Student: An aspartate stands out in this site, in the middle of a run of acidic residues on a helix. The target is a DUF6891 domain-containing protein from Microbacterium, and the binder is a nanobody.

Target sequence: MGFLDRLFGKNVPAPQAAPLASDPNLAELRRTAQDAVIPGFRDFDEVVQQVQDVHELDDAATAEAVVREVWAERRRVEQGWPSVTEGDRLRTAFAILEARGFVARADFTCCNTCGTAEIDDERTPAPSDETGAPQFREWAYTFFHQQDAERLAEEPAHLFLTFSAFAPLRDLDPGLLAAADVGDEAARSEVWRQTDARVGRIVADALAEAGLPVEWDGDPAHRIVIPLPQWRNRLPGTAPATA

Starting nanobody: QVQLQESGGGLVQPGSSLRLSCAASGFPTFNPIMHWVRQAPGKGPEWVSIINKDGTETNYATSVKGRFSISRDNPSKTLYLQMNSLRPEDSAVYYCARINPRYWVFFGLEEAIDYRGQGTQVTVSS

The predicted pose of the binder on its target:
Amino acid sequence: MGFLDRLFGKNVPAPQAAPLASDPNLAELRRTAQDAVIPGFRDFDEVVQQVQDVHELDDAATAEAVVREVWAERRRVEQGWPSVTEGDRLRTAFAILEARGFVARADFTCCNTCGTAEIDDERTPAPSDETGAPQFREWAYTFFHQQDAERLAEEPAHLFLTFSAFAPLRDLDPGLLAAADVGDEAARSEVWRQTDARVGRIVADALAEAGLPVEWDGDPAHRIVIPLPQWRNRLPGTAPATA
Amino acid sequence: QVQLQESGGGLVQPGSSLRLSCAASGFPTFNPIMHWVRQAPGKGPEWVSIINKDGTETNYATSVKGRFSISRDNPSKTLYLQMNSLRPEDSAVYYCARINPRYWVFFGLEEAIDYRGQGTQVTVSS
Repeated sequence: MGFLDRLFGKNVPAPQAAPLASDPNLAELRRTAQDAVIPGFRDFDEVVQQVQDVHELDDAATAEAVVREVWAERRRVEQGWPSVTEGDRLRTAFAILEARGFVARADFTCCNTCGTAEIDDERTPAPSDETGAPQFREWAYTFFHQQDAERLAEEPAHLFLTFSAFAPLRDLDPGLLAAADVGDEAARSEVWRQTDARVGRIVADALAEAGLPVEWDGDPAHRIVIPLPQWRNRLPGTAPATA
Repeated sequence: QVQLQESGGGLVQPGSSLRLSCAASGFPTFNPIMHWVRQAPGKGPEWVSIINKDGTETNYATSVKGRFSISRDNPSKTLYLQMNSLRPEDSAVYYCARINPRYWVFFGLEEAIDYRGQGTQVTVSS
């Protein structure tokens, strides 16, 4: 029975045996905790739950101890940072975008497929127009998901942003729009391509205005990338007191 | 599988009130943007009201604004429509629905409905 089995087991002292398929070691627990803590989007209890879930721990005690150590270390590292960090710049960019009618979400769902399926529910109803259709305050979105956020723990860090509109733009070429409205599939694809290209340009410009580096080739099929030497975002709070 | 069940309709006099309910089942946690839609005989569906995921933001079609009120109780997975000052033109089958508005732009409301219940009949006549 290895040292790790006693730390992460079910509080049962046991002799050494071949590792169970789900039995983690402290280094792996610590790496999971670092990936969850360093991005700075989750509170202490959320990170404890994630470490517990990923490693299939029976109770929270071992996960909490590891997370508390990682959290405290990150809090100490924060003290050496400038007053404005990459996290602050990202929040500024998202505020710029939200003022322009975007839904902007950090750490949103587990993956791109889930995020794209769920982002529509983040919209805010607005007064209906004469058409009788429901209206929304927001017309476009950007997000990065939880797996994107976790990679910010790496150095160098890269943050990938997904973006699109909730509906096609109506100020495009009238002939193109008319063809799309009657079901021309090539016209519909081109309407979406031009729509998403404009959305991507607005996102890229807001990131640059906020002082973040941006890599994007203008192709809306490609995500926007923020390349960073390191990611600095202050934790959202303090760890709960120990009992 | 997601299922929606509307109830609370009936035959009432003009000026009356009714409260419709929509019970959702078949999912563990579910709080999408929800809508009420109604359909009178021989007509296409008409959008009535919208509520966001936590119930803090709502809106209404012009024809019902000030008379109808949408609400939700997410723990019980239930959506409500309080209908006051009912008029004969409110007579329809009422559905709770999830709508994909991206489809609405190209295909109209009926095809934009992702899922709905079987509906509940509201009839307002003297």

What surrounds that aspartate?

Tutor: All structures here are computed, and each change in binding comes from how a structure predictor rates that variant's interface, with nothing measured. Numbering runs sequentially along each chain, without an antibody scheme. Your aspartate is target Asp121, between Asp120 and Glu122. After these come Arg123 and a long loop carrying Pro125, Pro134 and Phe136. The binder's CDR3 also reaches target Pro168 and the helical residues Ala180 and Arg188.

Student: With the start as the baseline, what do I50Y and E57L do in CDR2? Binder Ile50 rests on target Pro125 and Phe136, while binder Glu57 touches Thr124 and Pro125 and forms a salt bridge with Arg137.

Tutor: Predicted affinity falls sharply, and the mutant cannot be placed reliably. Tyrosine may crowd the loop, and leucine cannot pair with arginine, so either edit could be responsible.

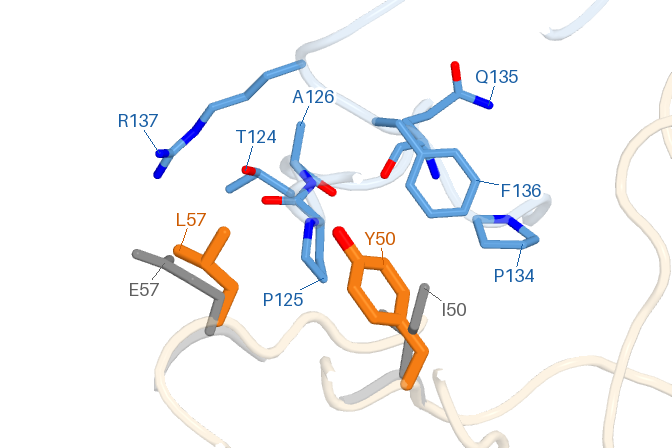
I50Y and E57L laid onto the baseline pose near target Pro125, Phe136 and Arg137, with old side chains gray, new ones orange and target residues blue. Each close-up shows one of several predicted models, with close polar atoms joined by dashes; some don't hold up in repeat predictions, and the text doesn't count them.

Student: What about I33G alone? In CDR1, Ile33 lies against target Asp121 and Arg123, and its backbone hydrogen-bonds to Asp121.

Tutor: There is a large fall in predicted affinity, with no dependable pose. Glycine could still offer a backbone hydrogen bond, so the likely cost is lost side-chain packing or a floppier loop.

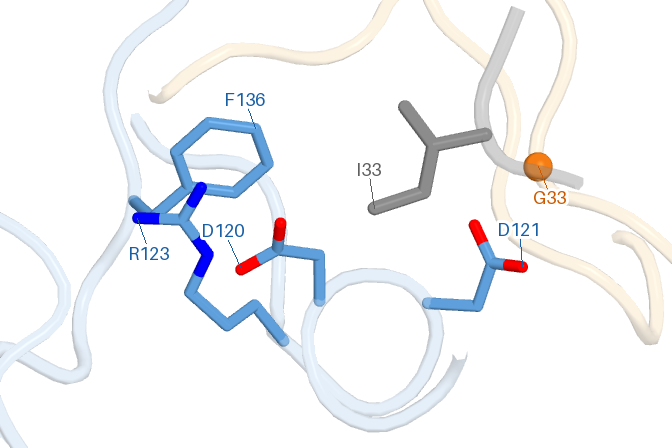
I33G beside target Asp121 and Arg123.

Student: In CDR3, Trp104 sits on target Ala133 and Pro134, and Phe107 grazes Arg188. How do W104F and F107Y fare?

Tutor: Predicted affinity rises, and both edits enter the baseline. Phe104 keeps the same partners, suggesting that a smaller ring suffices there, while Tyr107 brushes target Glu185 and Arg188. Elsewhere the binder adds packing against Asp120, Asp121 and Ala167, though its Arg102 loses a salt bridge to Asp120. Neither edit can take the credit alone.

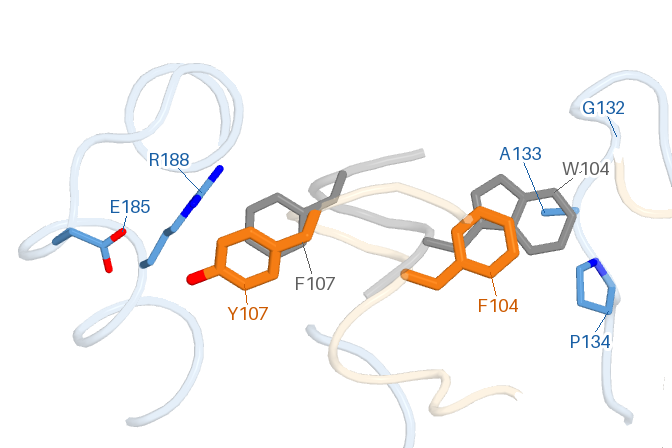
W104F and F107Y with target Ala133, Pro134, Glu185 and Arg188.

Student: And I50F with V105L? Binder Ile50 contacts target Pro125 and Phe136, and Val105 in CDR3 contacts target Ala167 and Pro168.

Tutor: This mutant's predicted affinity falls steeply, and no convincing complex emerges. Both edits keep the side chain nonpolar but enlarge it. Together with the I50Y mutant, that hints at too little room for a ring at 50, though neither edit there is isolated.

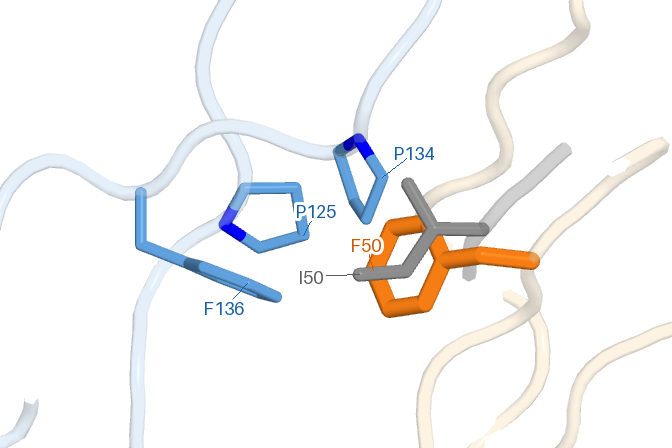
I50F among target Pro125, Pro134 and Phe136.

Student: N31R and I33K put positive charges into CDR1. Asn31 only skims target Asp121, while Ile33 leans on Asp121 and Arg123. What happens?

Tutor: Predicted affinity falls a long way, leaving the pose uncertain. Although the patch is acidic, position 33 also borders target Arg123, which might repel a lysine. Arg31 may contribute too.

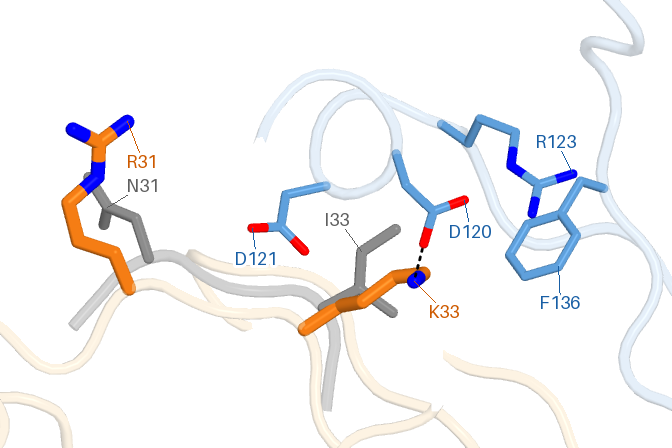
N31R and I33K near target Asp120, Asp121 and Arg123.

Student: Suppose that same isoleucine changes through I33Q, along with P101G. Pro101 in CDR3 touches target Asp120 and Arg123.

Tutor: Predicted affinity holds about level, so the baseline stays. Gln33 keeps the Asp121 contacts and hydrogen-bonds to the backbone of target Arg123, while the Gly101 backbone bonds to target Asp120. An uncharged side chain of moderate size seems acceptable at 33, although the edits could be offsetting each other.

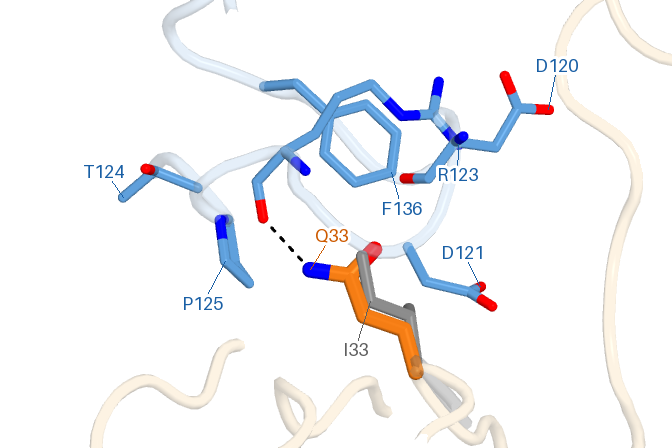
I33Q with target Asp121, Arg123 and Phe136.

Student: What of R98N and R102L in CDR3? Arg98 pairs with target Asp121 and bonds to the Ala117 backbone. Binder Arg102 hydrogen-bonds to target Ser164 and the Ala165 backbone, and lies against Trp192.

Tutor: They bring a large fall in predicted affinity, and no trustworthy pose. Removing both positive side chains beside the acidic helix probably costs charge pairing as well as hydrogen bonds.

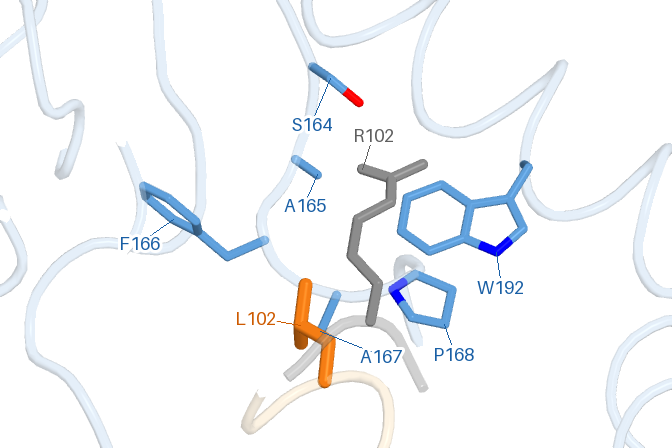
R102L laid onto the baseline pose near target Ser164, Ala165 and Trp192.

Student: How about P32H with Y107F? Binder Pro32 has only glancing contact with target Asp121, as binder Tyr107 does with Glu185 and Arg188.

Tutor: Predicted affinity is essentially unchanged, and neither edit is kept. His32 packs against and hydrogen-bonds to target Asp121, and Phe107 rests on Arg188. Binder Arg102 regains its Asp120 salt bridge but leaves Trp192. New contacts need not add up to a net gain.

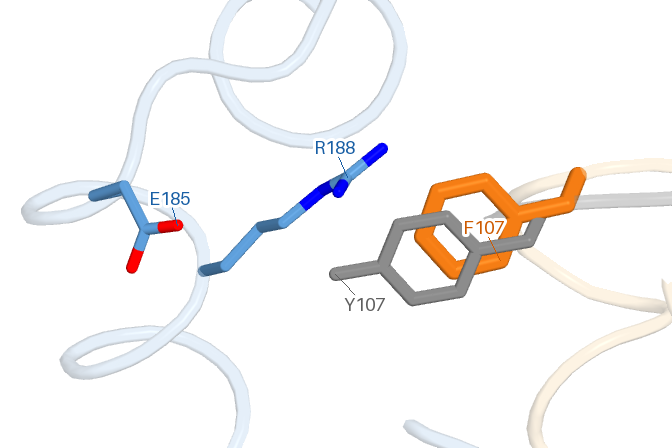
Y107F beside target Glu185 and Arg188.

Student: Take N52M and F106D. Asn52 in CDR2 touches target Pro125. Phe106 in CDR3 nestles among target Pro168, Ala180 and Arg188, with a backbone hydrogen bond to that arginine.

Tutor: Predicted affinity falls heavily, and the binder finds no clear placement. Aspartate might look suited to an arginine neighbor, but it gives up the ring that covers a largely nonpolar patch. The methionine could also account for the loss.

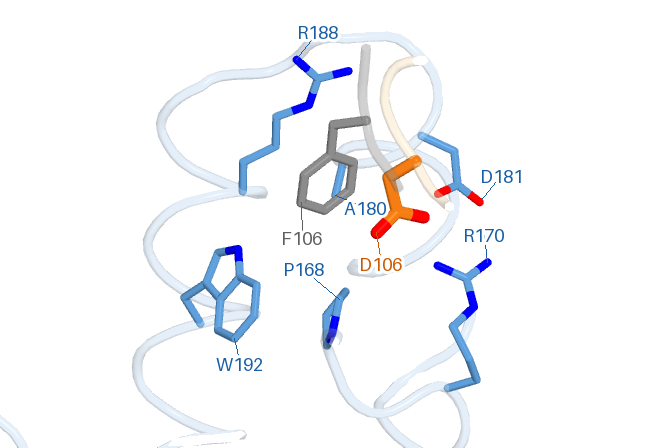
F106D laid onto the baseline pose near target Pro168, Ala180 and Arg188.

Student: And R98D with F106N, replacing the binder's arginine at target Asp121 and that same ring at Pro168?

Tutor: Predicted affinity falls far below the baseline, and the pose changes. Asp98 now meets target Cys111, Asn112 and Thr113, while Asn106 meets Ser189 and Trp192. Plausibly, repulsion from Asp121 and loss of the ring disfavor the original arrangement.

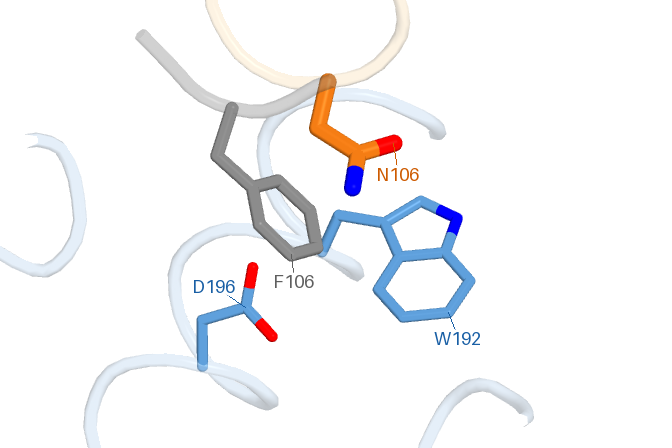
F106N near target Trp192 and Asp196, with the old binder laid onto the new pose.

Student: What do T29N and P32K do in CDR1? Thr29 has no consistent target contact, and Pro32 just reaches target Asp121.

Tutor: Predicted affinity rises, making this mutant the baseline. Lys32 packs against Asp121 and forms a salt bridge with it, while Asn29 has no steady partner. Binder Arg102 trades target Trp192 for a salt bridge with Asp120, and some other CDR3 packing is lost. The lysine's complementary charge is the likelier explanation, but it is not tested alone.

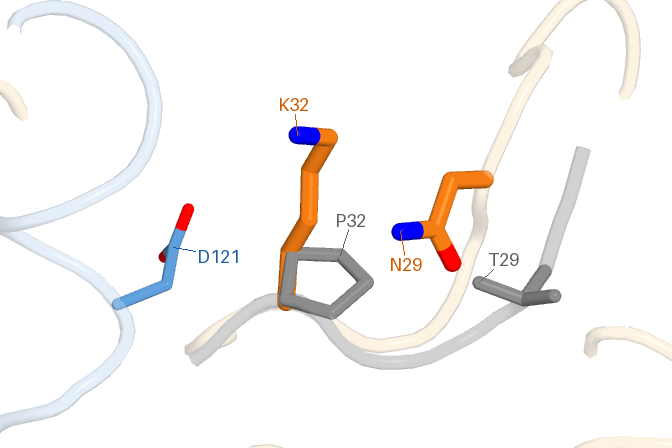
T29N and P32K with target Asp121.

Student: What about P101D by itself? In this baseline, binder Pro101 lies against target Arg123 and Phe136.

Tutor: The result is a rise in predicted affinity, and the edit is carried forward. Asp101 forms a salt bridge with Arg123 and still touches Phe136. Other CDR3 residues gain packing against target Arg170, Val191 and Trp192, though binder Tyr107 loses a hydrogen bond to Arg188. An acid probably suits this spot, despite the acidic helix nearby, because its immediate partner is positive.

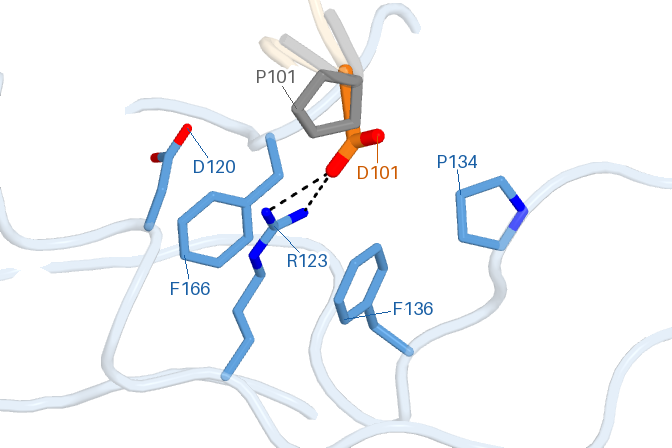
P101D near target Asp120, Arg123 and Phe136.

Student: How does R98N fare with F106Y? Binder Arg98 pairs with target Asp121, and binder Phe106 now contacts Pro168, Ala180, Arg188 and Val191.

Tutor: Predicted affinity falls sharply. Asn98 makes no lasting contact. Tyr106 keeps most of the ring's partners but loses Val191 and the backbone bond to Arg188. Every mutant lacking Arg98 does much worse, which points to its salt bridge, although each carries another edit.

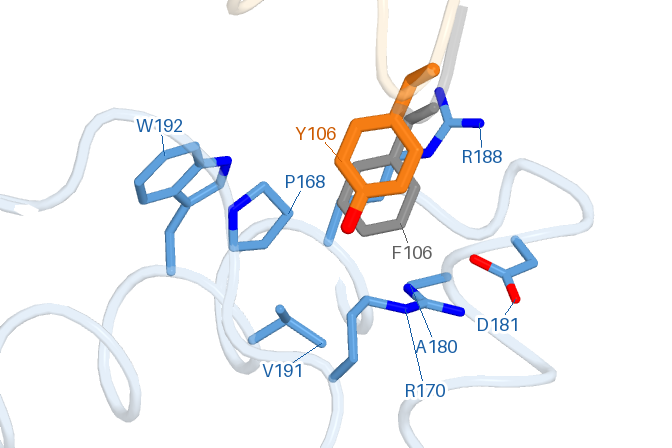
F106Y among target Pro168, Ala180, Arg188 and Val191.

Student: And E57S with D101P? Binder Glu57 touches target Thr124 and Pro125 and pairs with Arg137, while binder Asp101 pairs with Arg123 and touches Phe136.

Tutor: Predicted affinity falls, though less severely. Ser57 retains only Pro125, and Pro101 packs against Arg123 and Phe136, so both salt bridges are gone. Undoing P101D probably explains at least part of the loss, leaving the serine's share unclear.

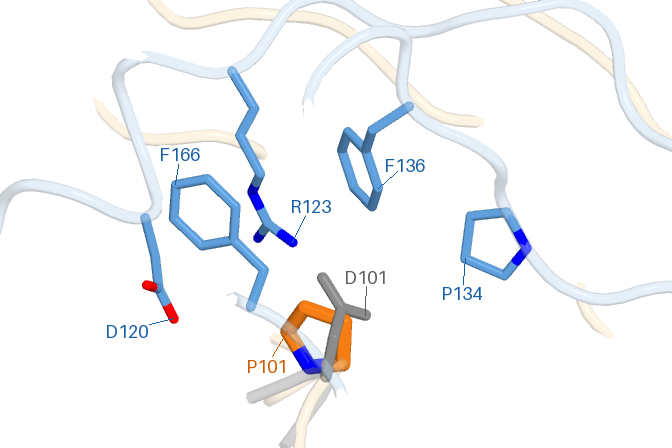
D101P beside target Arg123 and Phe136.

Student: What follows from H35Y and R102F? His35 in CDR1 touches target Pro134. Binder Arg102 pairs with target Asp120 and rests on Trp192.

Tutor: A steep fall in predicted affinity. Tyr35 still touches Pro134 and Phe102 still touches Trp192, but the salt bridge disappears, and binder Asp101 sits close to target Asp120. Arg102 may help those like charges coexist, though added bulk at 35 could also hurt.

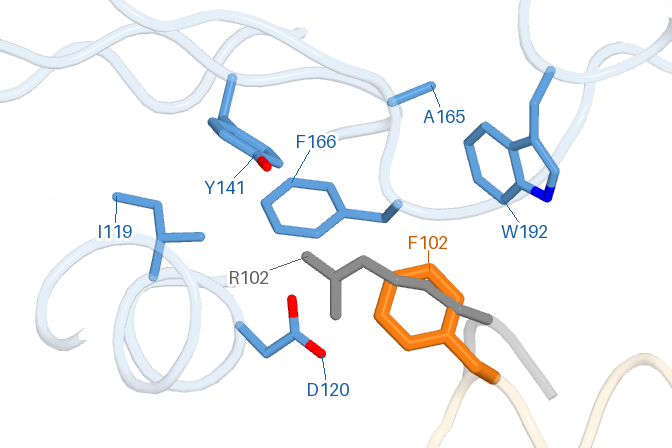
R102F near target Asp120, Phe166 and Trp192.

Student: What if I33R accompanies R102V? That adds an arginine where the binder meets target Asp121 and Arg123, and removes the one at Asp120 and Trp192.

Tutor: Predicted affinity falls greatly. Arg33 takes over the pairing with target Asp120 but lies near the positive Arg123, and Val102 touches target Phe166. Binder Asp101 loses its salt bridge and is close to Asp120. Where a charge sits apparently matters, even with net charge unchanged.

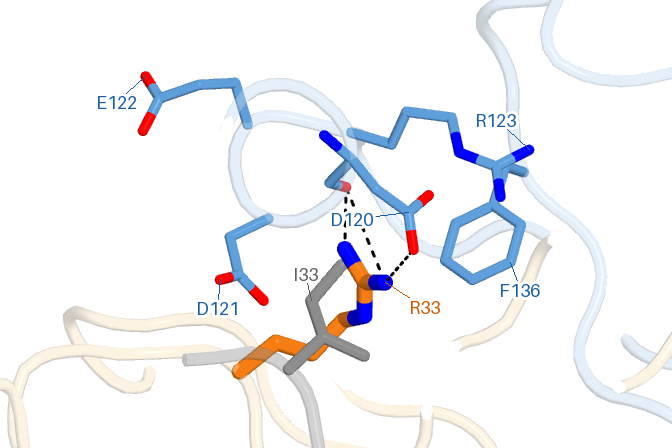
I33R with target Asp120, Asp121 and Arg123.

Student: And N52M on its own, where binder Asn52 touches target Pro125?

Tutor: Here predicted affinity falls by a wide margin. Met52 still touches Pro125, while binder Ile33 loses its packing with Arg123 and binder Lys53 with Asp121. The longer side chain may shift the binder, but the contacts do not explain so large a loss. This edit might also have sufficed to sink the mutant containing F106D.

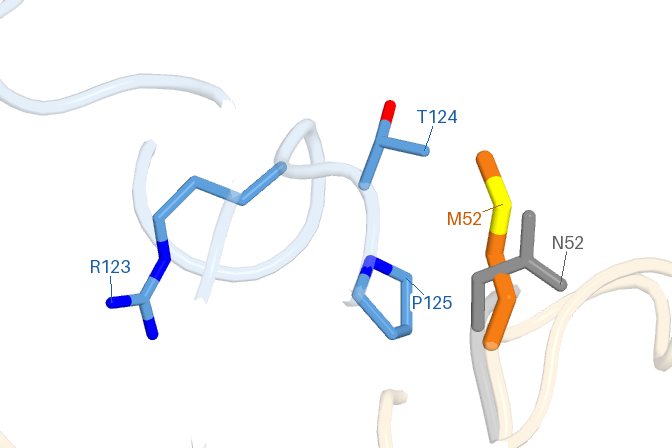
N52M beside target Arg123, Thr124 and Pro125.

Student: Which design ranks highest overall?

Tutor: The one carrying T29N, P32K, P101D, W104F and F107Y. Its predicted affinity is far above the start's, and its interface is confidently modelled.

Its sequence: QVQLQESGGGLVQPGSSLRLSCAASGFPNFNKIMHWVRQAPGKGPEWVSIINKDGTETNYATSVKGRFSISRDNPSKTLYLQMNSLRPEDSAVYYCARINDRYFVFYGLEEAIDYRGQGTQVTVSS

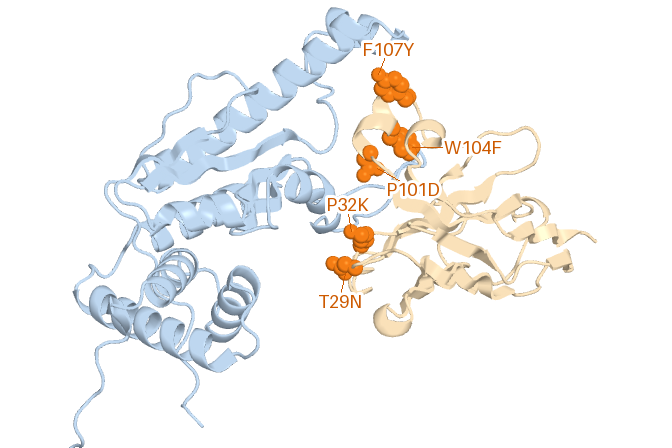
The whole final complex, with the target pale blue, the binder pale orange and side chains that differ from the start as orange spheres.

Student: So what does this target want from a binder?

Tutor: The predictions favor charges matched to their local partners. Binder Arg98, Arg102 and Lys53 pair with target Asp121, Asp120 and Glu122, respectively, and binder Lys32 lies against Asp121. Binder Asp101 and Glu57 answer target Arg123 and Arg137.

They also favor closely fitted packing: binder Ile33 against target Asp121 and Arg123, Ile50 and Asn52 on target Pro125, His35, Trp47 and Phe104 around target Pro134, and Phe106 between target Pro168 and Arg188. Binder position 107 appears to accept either phenylalanine or tyrosine.

The clearest things to avoid in the binder are glycine at 33 and methionine at 52. With less certainty, because the edits come in pairs, the predictions disfavor positive charge at 33, rings at 50, replacing Phe106, and giving up Arg98 or Arg102.